Student: How does this antibody Fv sit on its target, a bacterial BRCT domain-containing protein?
Starting design: VH: QITLKESGPTLVKPTQTLTLTCTVSGFLLSDAVMHWIRQPPGKALEWLGVISTEGRTAYNAAFMSRLTITKDNSKNQVVLTMNNMDPVDTATYYCARTLPYFFYFDYWGQGTLVTVSS VL: DIQMTQSPSSLSASVGDRVTITCKASQDIRYYLAWYQQKPGKAPKLLIYDASNRATGVPDRFSGSGYGTDFTFTISSLQPEDIATYFCQQDFKFPLTFGQGTKLEIK
Target: MISGKSFAFTGEMTTMSRKHAQEEVLRRGGSIPSSVTRELDFLVVGSKNSPLINNGNGKKGKKLRKVEELNQRGDKIQIITEGQFIDMLQVEM

Backbone model:
Amino acid sequence: MISGKSFAFTGEMTTMSRKHAQEEVLRRGGSIPSSVTRELDFLVVGSKNSPLINNGNGKKGKKLRKVEELNQRGDKIQIITEGQFIDMLQVEM
Amino acid sequence: QITLKESGPTLVKPTQTLTLTCTVSGFLLSDAVMHWIRQPPGKALEWLGVISTEGRTAYNAAFMSRLTITKDNSKNQVVLTMNNMDPVDTATYYCARTLPYFFYFDYWGQGTLVTVSS
Amino acid sequence: DIQMTQSPSSLSASVGDRVTITCKASQDIRYYLAWYQQKPGKAPKLLIYDASNRATGVPDRFSGSGYGTDFTFTISSLQPEDIATYFCQQDFKFPLTFGQGTKLEIK
Repeated sequence: MISGKSFAFTGEMTTMSRKHAQEEVLRRGGSIPSSVTRELDFLVVGSKNSPLINNGNGKKGKKLRKVEELNQRGDKIQIITEGQFIDMLQVEM
Repeated sequence: QITLKESGPTLVKPTQTLTLTCTVSGFLLSDAVMHWIRQPPGKALEWLGVISTEGRTAYNAAFMSRLTITKDNSKNQVVLTMNNMDPVDTATYYCARTLPYFFYFDYWGQGTLVTVSS
Repeated sequence: DIQMTQSPSSLSASVGDRVTITCKASQDIRYYLAWYQQKPGKAPKLLIYDASNRATGVPDRFSGSGYGTDFTFTISSLQPEDIATYFCQQDFKFPLTFGQGTKLEIK
């Protein structure tokens, strides 16, 4: 369920721009916080040059590292793929 | 090249369950989002529900208690099941396709008229 | 649910005329509006999406405009093959809802 949930994005997407993805979250009643905190519900990882796969500089995105640190401390931020995010958009408006 | 075709009974008695099958070709069903829509004679189209690429569903609340949409990607089939049919459910039933995050319909089946009558 | 109200319900015009049909949403739907052509006994055909974009293969005489609640569909020069019912559809939120249609006839 997107309504009432917060989303952050990292990595480049192949299906739509990040701006478009954020708009689709907002019109469904979700939120786009300015920073990653322990209250974040979802981190969406773009599939193009995935930050989970070393794509040239060996550096995970700042948001992904932050989320991993928060989850190691017991927070429950869901890391989802671009494909999983697109599927959520298909059945929730 | 892209085709959608609805099949199933054309006459159903009140209280019976309607089962319609949409058979697709020219695209992978696993890449598509499929919908069922109906049109009562002389009336506006009514959206019934959607099945996602991953098989999750959402239904129009007006039909939610009577409606099930399923699919089999390997058979290129999307199936509508609607319980407890009534004469007011007489309509042409369409399956239709969207791209994964759009909700305007780029391809429709030809439609099948279902008459609900004693 | 978002109601879509079309005007007029029917329209008669001559070949070559400019035809305008309006669609009003009961709440703000931004640009999430499509227009369809439906000929008797046939499935609808998508003409316009996102309020103003023509679908592939749709002739230039068909256009759409609007944002928010008030939308307009125009046929710039009516052709004999344009006899059909035209209707709008919002794709802003579920349930997806459709206008009741405008039946277009040639004089």

Tutor: The heavy chain meets a target helix around Asp87, Gln90 and Val91, with CDR-H3 reaching over to Met16. The light chain covers Arg27 and the terminal Met93. All structures and binding outcomes here are computed, not measured. Numbering runs sequentially along each chain; binder residues are marked heavy or light, and unmarked ones are the target's.

Student: In CDR-L3, light Phe92 lies against Arg27 and hydrogen-bonds to it through its backbone, while light Leu96 grazes Met93. Does a candidate with light F92L and L96F bind less well than the start?

Tutor: No, it is predicted to bind about as well, so the start remains the running best. Its pose is too uncertain to explain why.

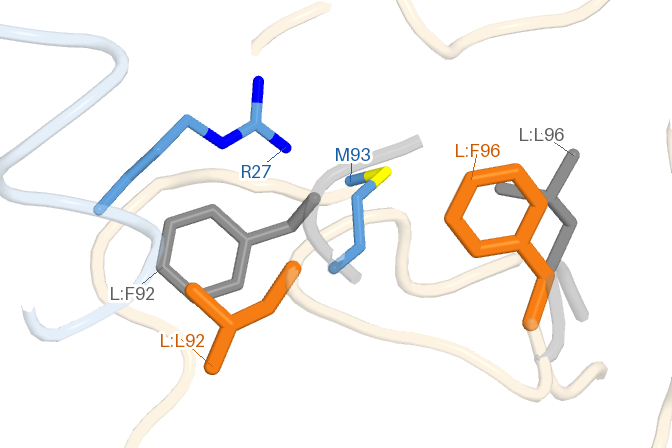
Light F92L and L96F near Arg27 and Met93, with old side chains gray, new ones orange and target residues blue. The close-ups each come from a single predicted structure, whose polar contacts are dashed; the description keeps to bonds found in a majority of the models.

Student: Light Phe94 touches Val91 and Met93, sharing a backbone-to-backbone hydrogen bond with the latter. What consequence does light F94G, together with light F92Q, have for binding?

Tutor: Predicted binding weakens. The new contacts are unclear; losing two aromatic rings may cost packing, but neither mutation is isolated.

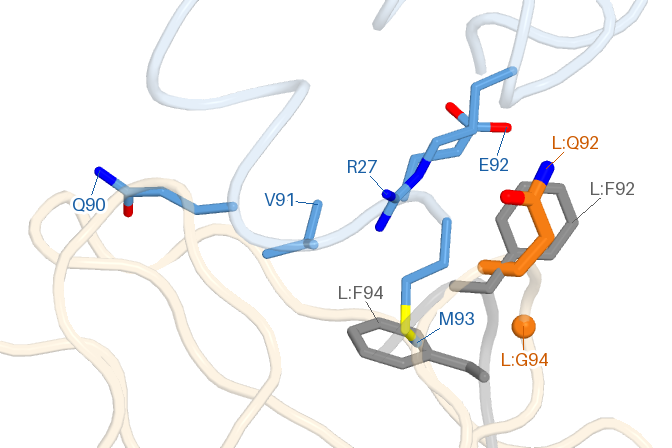
Light F92Q and F94G near Arg27, Val91 and Met93.

Student: Heavy Glu54 in CDR-H2 rests against Asp87. Could heavy E54R give a tighter hold?

Tutor: No, the modelled hold stays similar. There is no reliable pose, but reversing the charge beside that aspartate seems insufficient by itself.

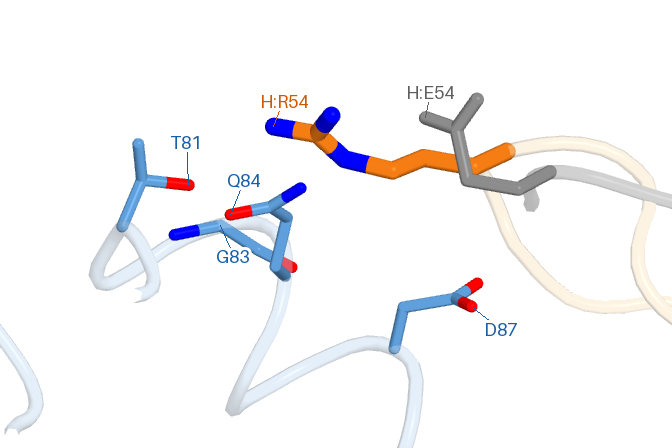
Heavy E54R near Gly83, Gln84 and Asp87.

Student: Light Lys93, like light Phe94, contacts Met93. Does light K93I with F94G undermine what the running best does well?

Tutor: Yes, it is expected to bind less well, though its placement is uncertain. Both weaker candidates so far share light F94G, which casts suspicion on replacing that ring with flexible glycine without proving it responsible.

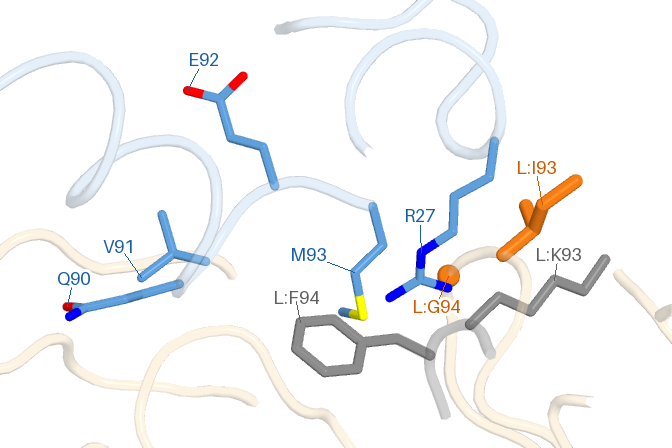
Light K93I and F94G near Val91, Glu92 and Met93.

Student: Returning to heavy Glu54 beside Asp87, where does heavy E54F stand relative to the running best?

Tutor: Ahead in predicted binding, and it becomes the running best. The ring lies along Gly83, Gln84 and Asp87, and both its backbone and heavy Thr53 gain hydrogen bonds to Asp87. A broad, uncharged face probably suits this stretch of helix, where glycine leaves room for a close approach.

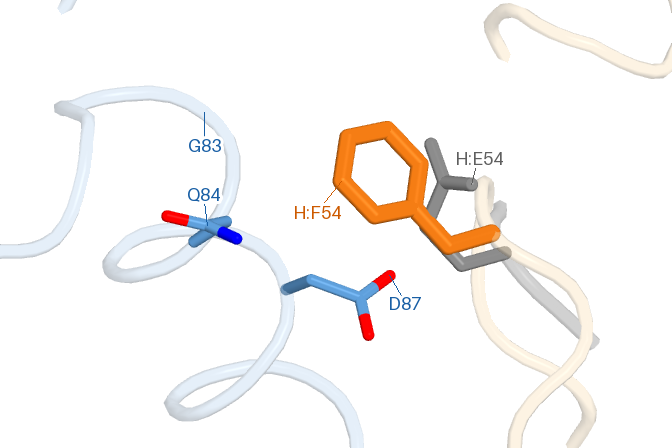
Heavy E54F near Gly83, Gln84 and Asp87.

Student: In CDR-H3, heavy Tyr101 touches Thr15, Met16 and His20 and hydrogen-bonds to the Thr15 backbone. Is heavy Y101M predicted to bind more strongly?

Tutor: Yes, it appears to, and the mutation is carried forward. Methionine contacts Met16, Ile86 and Leu89. Elsewhere, heavy Arg56 picks up Met88, while light Asp91 loses its backbone hydrogen bond to Arg27. A flexible, nonpolar chain plausibly fits this hydrophobic patch better than tyrosine.

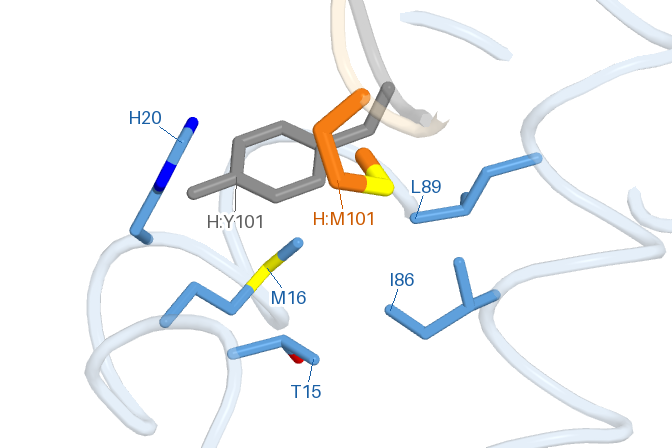
Heavy Y101M near Thr15, Met16, His20, Ile86 and Leu89.

Student: Heavy Phe54 now covers Gly83, Gln84 and Asp87, and light Phe94 spans Val91 to Met93. Does heavy F54S with light F94L bind less well than the running best?

Tutor: Yes, far less well in the prediction, with no dependable pose. Smaller side chains may give up packing at both sites, though their shares cannot be separated.

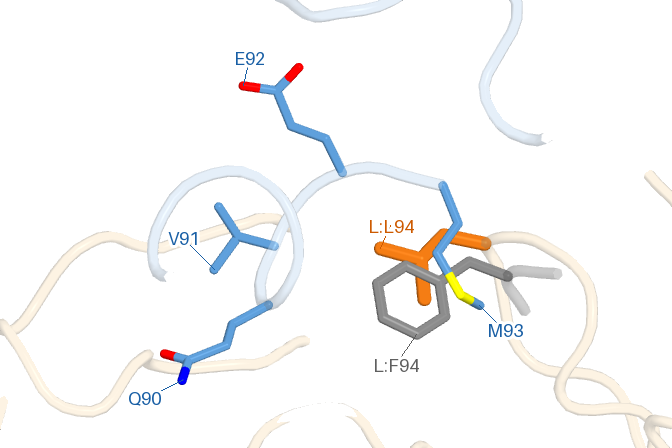
Light F94L near Val91, Glu92 and Met93.

Student: Heavy Ser52 in CDR-H2 hydrogen-bonds to Asp87 and sits against Gln90. What does heavy S52H do to binding?

Tutor: Computed binding becomes much weaker. Where the histidine goes is unresolved, but it may be too bulky to take over serine's close hydrogen bond.

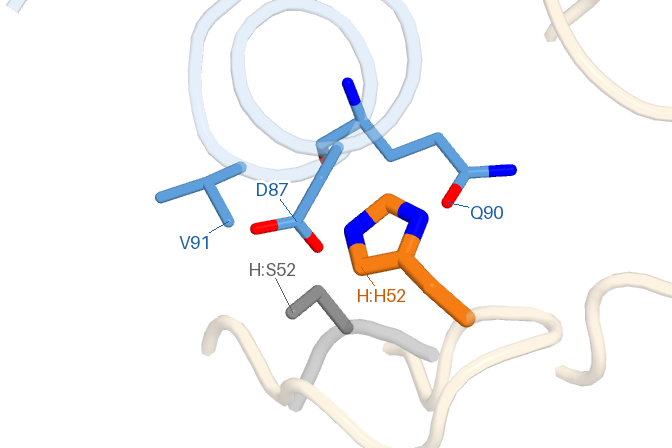
Heavy S52H near Asp87, Gln90 and Val91.

Student: Heavy Met101 nestles among Met16, Ile86 and Leu89. Could heavy M101W tighten the hold?

Tutor: No, the predicted hold is far looser. Tryptophan touches Thr15 and Met16 but leaves Ile86 and Leu89. Light Asp91 regains its bond to Arg27, yet heavy Thr53, Phe54 and Arg56 lose their respective contacts with Asp87, Gln84 and Met88. The large ring seems to fit the patch poorly and disturb CDR-H2 as well.

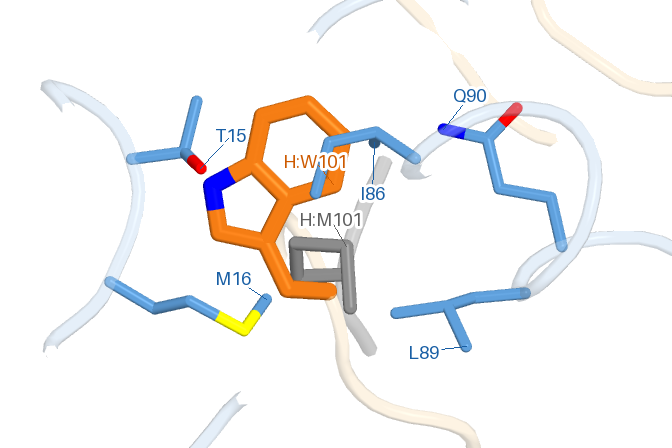
Heavy M101W near Thr15, Met16, Ile86 and Leu89.

Student: Take heavy Phe54 on the helix and light Phe94 by Met93 again. Does heavy F54Y with light F94M undermine the running best?

Tutor: Yes, predicted binding falls sharply, although both mutations look mild. Without a trustworthy pose or separate variants, the cause could be the added hydroxyl, the lost light-chain ring or both.

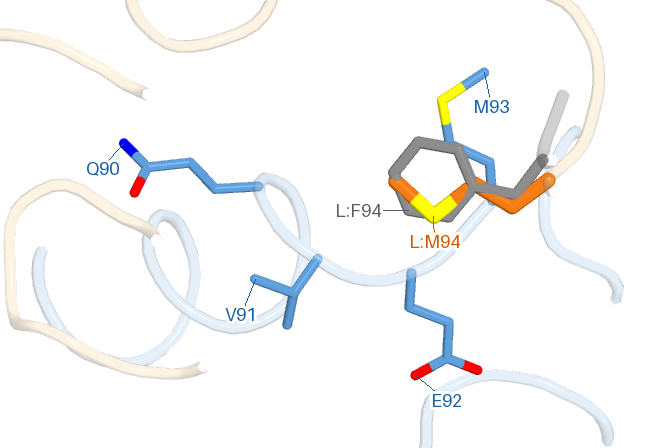
Light F94M near Val91, Glu92 and Met93.

Student: The backbone of heavy Pro100 hydrogen-bonds to Gln90, next to heavy Met101 on its hydrophobic patch. Where does heavy P100G with M101I stand?

Tutor: It is predicted to be ahead, so both mutations join the running best. Glycine keeps the bond to Gln90, and isoleucine retains Met16, Ile86 and Leu89 while adding Glu24. A freer backbone might help seat the branched side chain, but the credit belongs to the pair.

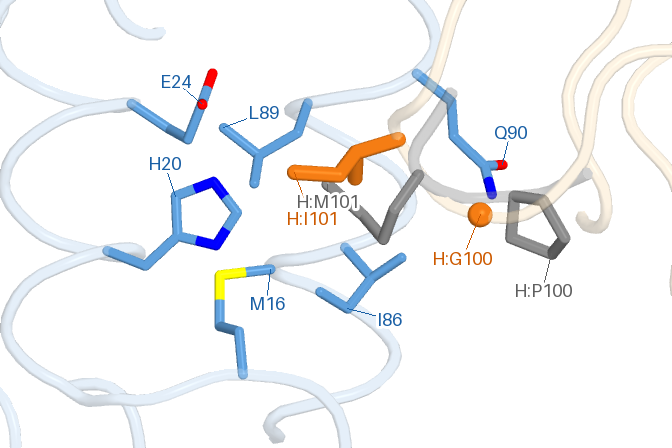
Heavy P100G and M101I near Met16, Glu24, Ile86, Leu89 and Gln90.

Student: Heavy Ala58 in CDR-H2 touches Val91. Is heavy A58L predicted to bind more strongly?

Tutor: No, it appears to bind more weakly. Leucine still meets Val91, and heavy Thr53 gains a backbone hydrogen bond to Asp87, but light Phe94 loses its backbone bond with Met93. The extra bulk may nudge the target's tail away.

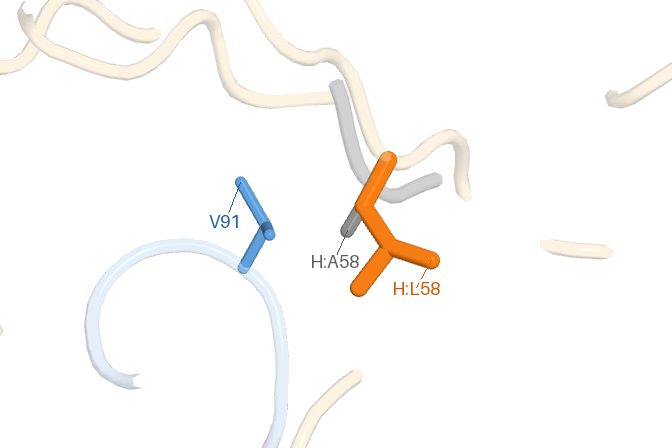
Heavy A58L near Val91.

Student: Heavy Phe103 in CDR-H3 leans on Gln90 and Met93. Does heavy F103Y bind less well than the running best?

Tutor: Yes, less well by prediction. Tyrosine keeps both contacts and adds hydrogen bonds to the backbones of Leu89 and Gln90, so the contacts do not explain the loss. Stripping water from the hydroxyl may cost more than those bonds repay.

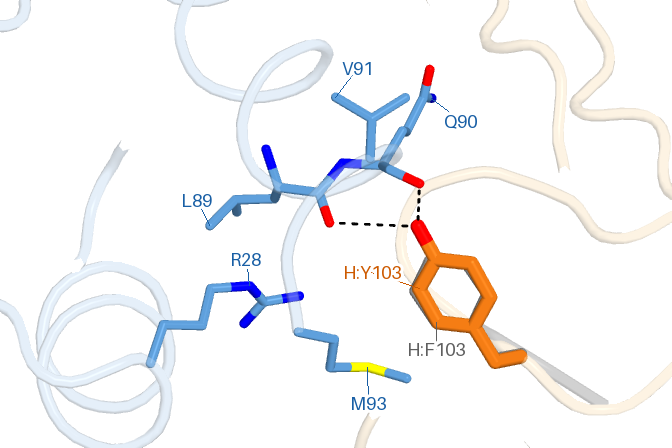
Heavy F103Y near Leu89, Gln90 and Met93.

Student: With heavy Phe54 lying across Gly83, Gln84 and Asp87, what consequence does heavy F54V alone have?

Tutor: Modelled binding becomes weaker. Valine reaches only Asp87, and the hydrogen bonds to that residue from this position's backbone and from heavy Thr53 disappear. This suggests that hydrophobicity is not enough without the ring's reach.

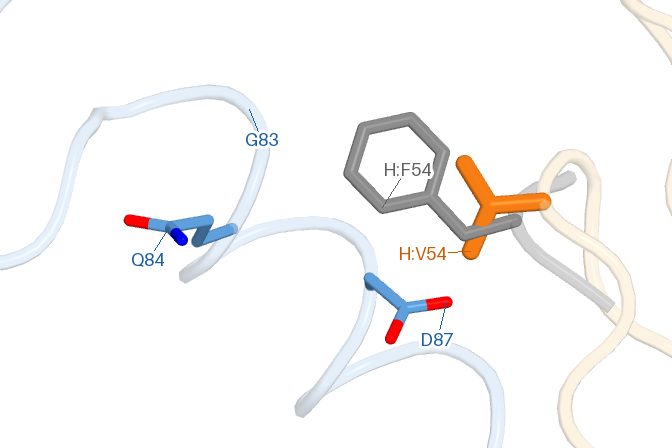
Heavy F54V near Gly83, Gln84 and Asp87.

Student: Heavy Arg56 in CDR-H2 forms a salt bridge with Asp87 and touches Met88 and Val91. Could heavy R56F give a tighter hold?

Tutor: No, a far looser one is predicted. Phenylalanine touches Asp87 and Val91 but cannot form the salt bridge. Heavy Thr53 also loses its bond to Asp87, and heavy Phe54 slips off Gly83 and Gln84. The charge pair probably anchors the whole loop.

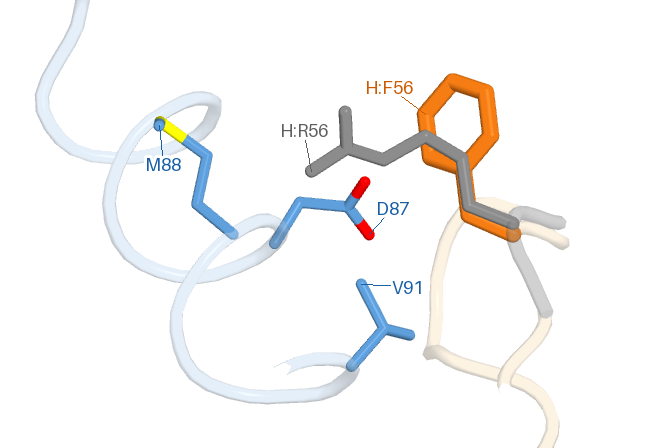
Heavy R56F near Asp87, Met88 and Val91.

Student: Heavy Ser52 still bonds to Asp87 and touches Gln90. Does heavy S52I undermine that arrangement?

Tutor: Yes, expected binding drops steeply, and the new contacts cannot be assigned. Isoleucine is larger and has no hydroxyl; taken with histidine, it suggests a tight spot suited to a small polar residue.

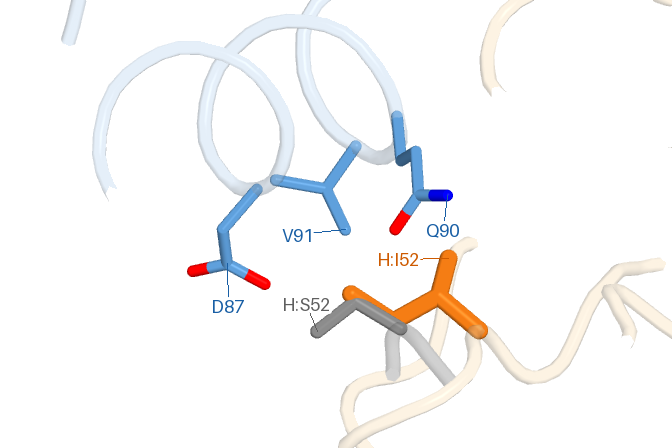
Heavy S52I near Asp87, Gln90 and Val91.

Student: Light Tyr32 in CDR-L1 rests on Arg27, while heavy Phe54 covers the helix around Gln84. Where does heavy F54N with light Y32V stand?

Tutor: Far behind the running best in predicted binding. The pose is uncertain; lost aromatic packing at either site could contribute.

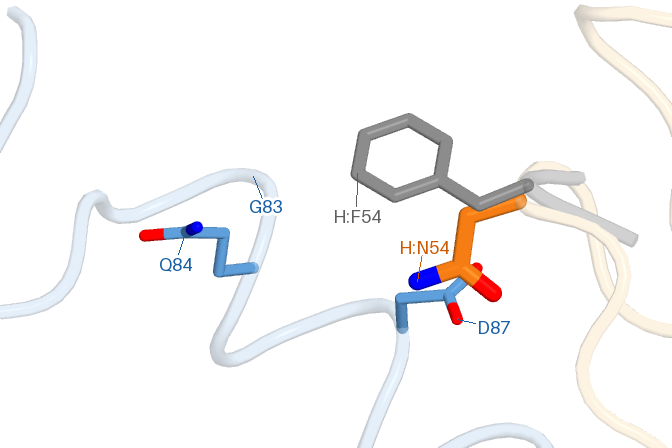
Heavy F54N, laid onto the earlier design's pose, near Gly83, Gln84 and Asp87.

Student: Heavy Thr57 in CDR-H2 only brushes Val91. Is heavy T57V predicted to bind more strongly?

Tutor: No, it appears comparable, and the running best stays. Valine makes the same glancing contact, so this similarly sized replacement probably changes little at the interface.

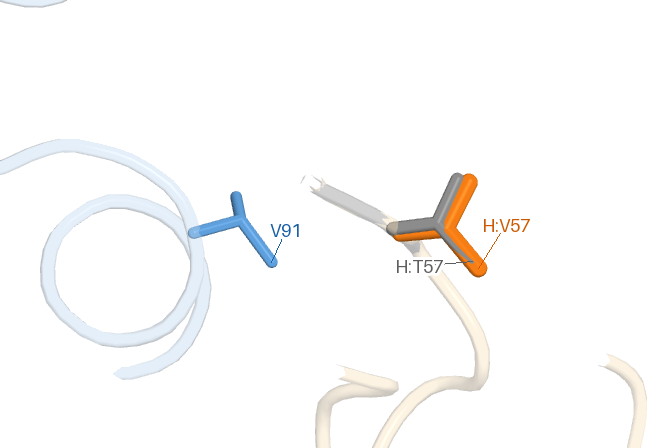
Heavy T57V near Val91.

Student: Which candidate is best overall?

Tutor: The one with heavy E54F, P100G and Y101I relative to the start, and an unchanged light chain. It is predicted to bind far better than the start, with a confidently modelled interface.
Its sequence: VH: QITLKESGPTLVKPTQTLTLTCTVSGFLLSDAVMHWIRQPPGKALEWLGVISTFGRTAYNAAFMSRLTITKDNSKNQVVLTMNNMDPVDTATYYCARTLGIFFYFDYWGQGTLVTVSS VL: DIQMTQSPSSLSASVGDRVTITCKASQDIRYYLAWYQQKPGKAPKLLIYDASNRATGVPDRFSGSGYGTDFTFTISSLQPEDIATYFCQQDFKFPLTFGQGTKLEIK

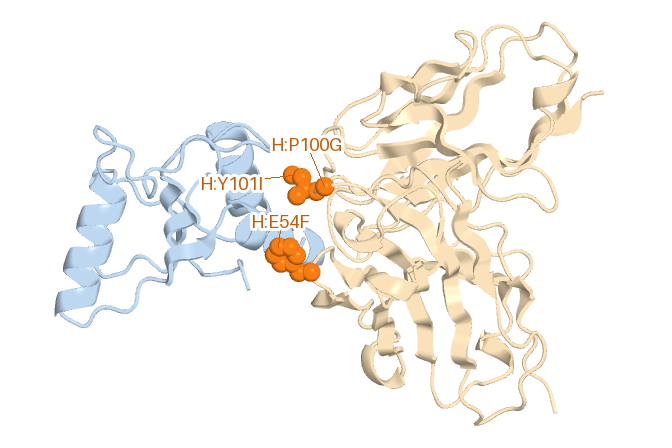
The whole final complex, with the target pale blue, the binder pale orange and side chains that differ from the start as orange spheres.

Student: So what does this target want from a binder?

Tutor: The predictions favor a polar grip on Asp87 and Gln90, surrounded by well-fitted nonpolar packing. Around Asp87, that means small, hydrogen-bonding heavy Ser52 and Thr53, positively charged heavy Arg56, and a phenyl ring at heavy 54. Gln90 is held by heavy Val33, Thr53, Phe103 and the backbone of heavy Gly100. The patch of Met16, Ile86 and Leu89 favors a nonaromatic hydrophobic residue at heavy 101: methionine or, better, isoleucine paired with the preceding glycine.

They also favor keeping light Phe94 against the target's tail and light Tyr32 against Arg27, though that evidence comes only from paired mutations. They argue against extra bulk at heavy 52 or 58, trading away the salt bridge at heavy 56, shrinking heavy 54, tryptophan at heavy 101, and a hydroxyl on the ring at heavy 103.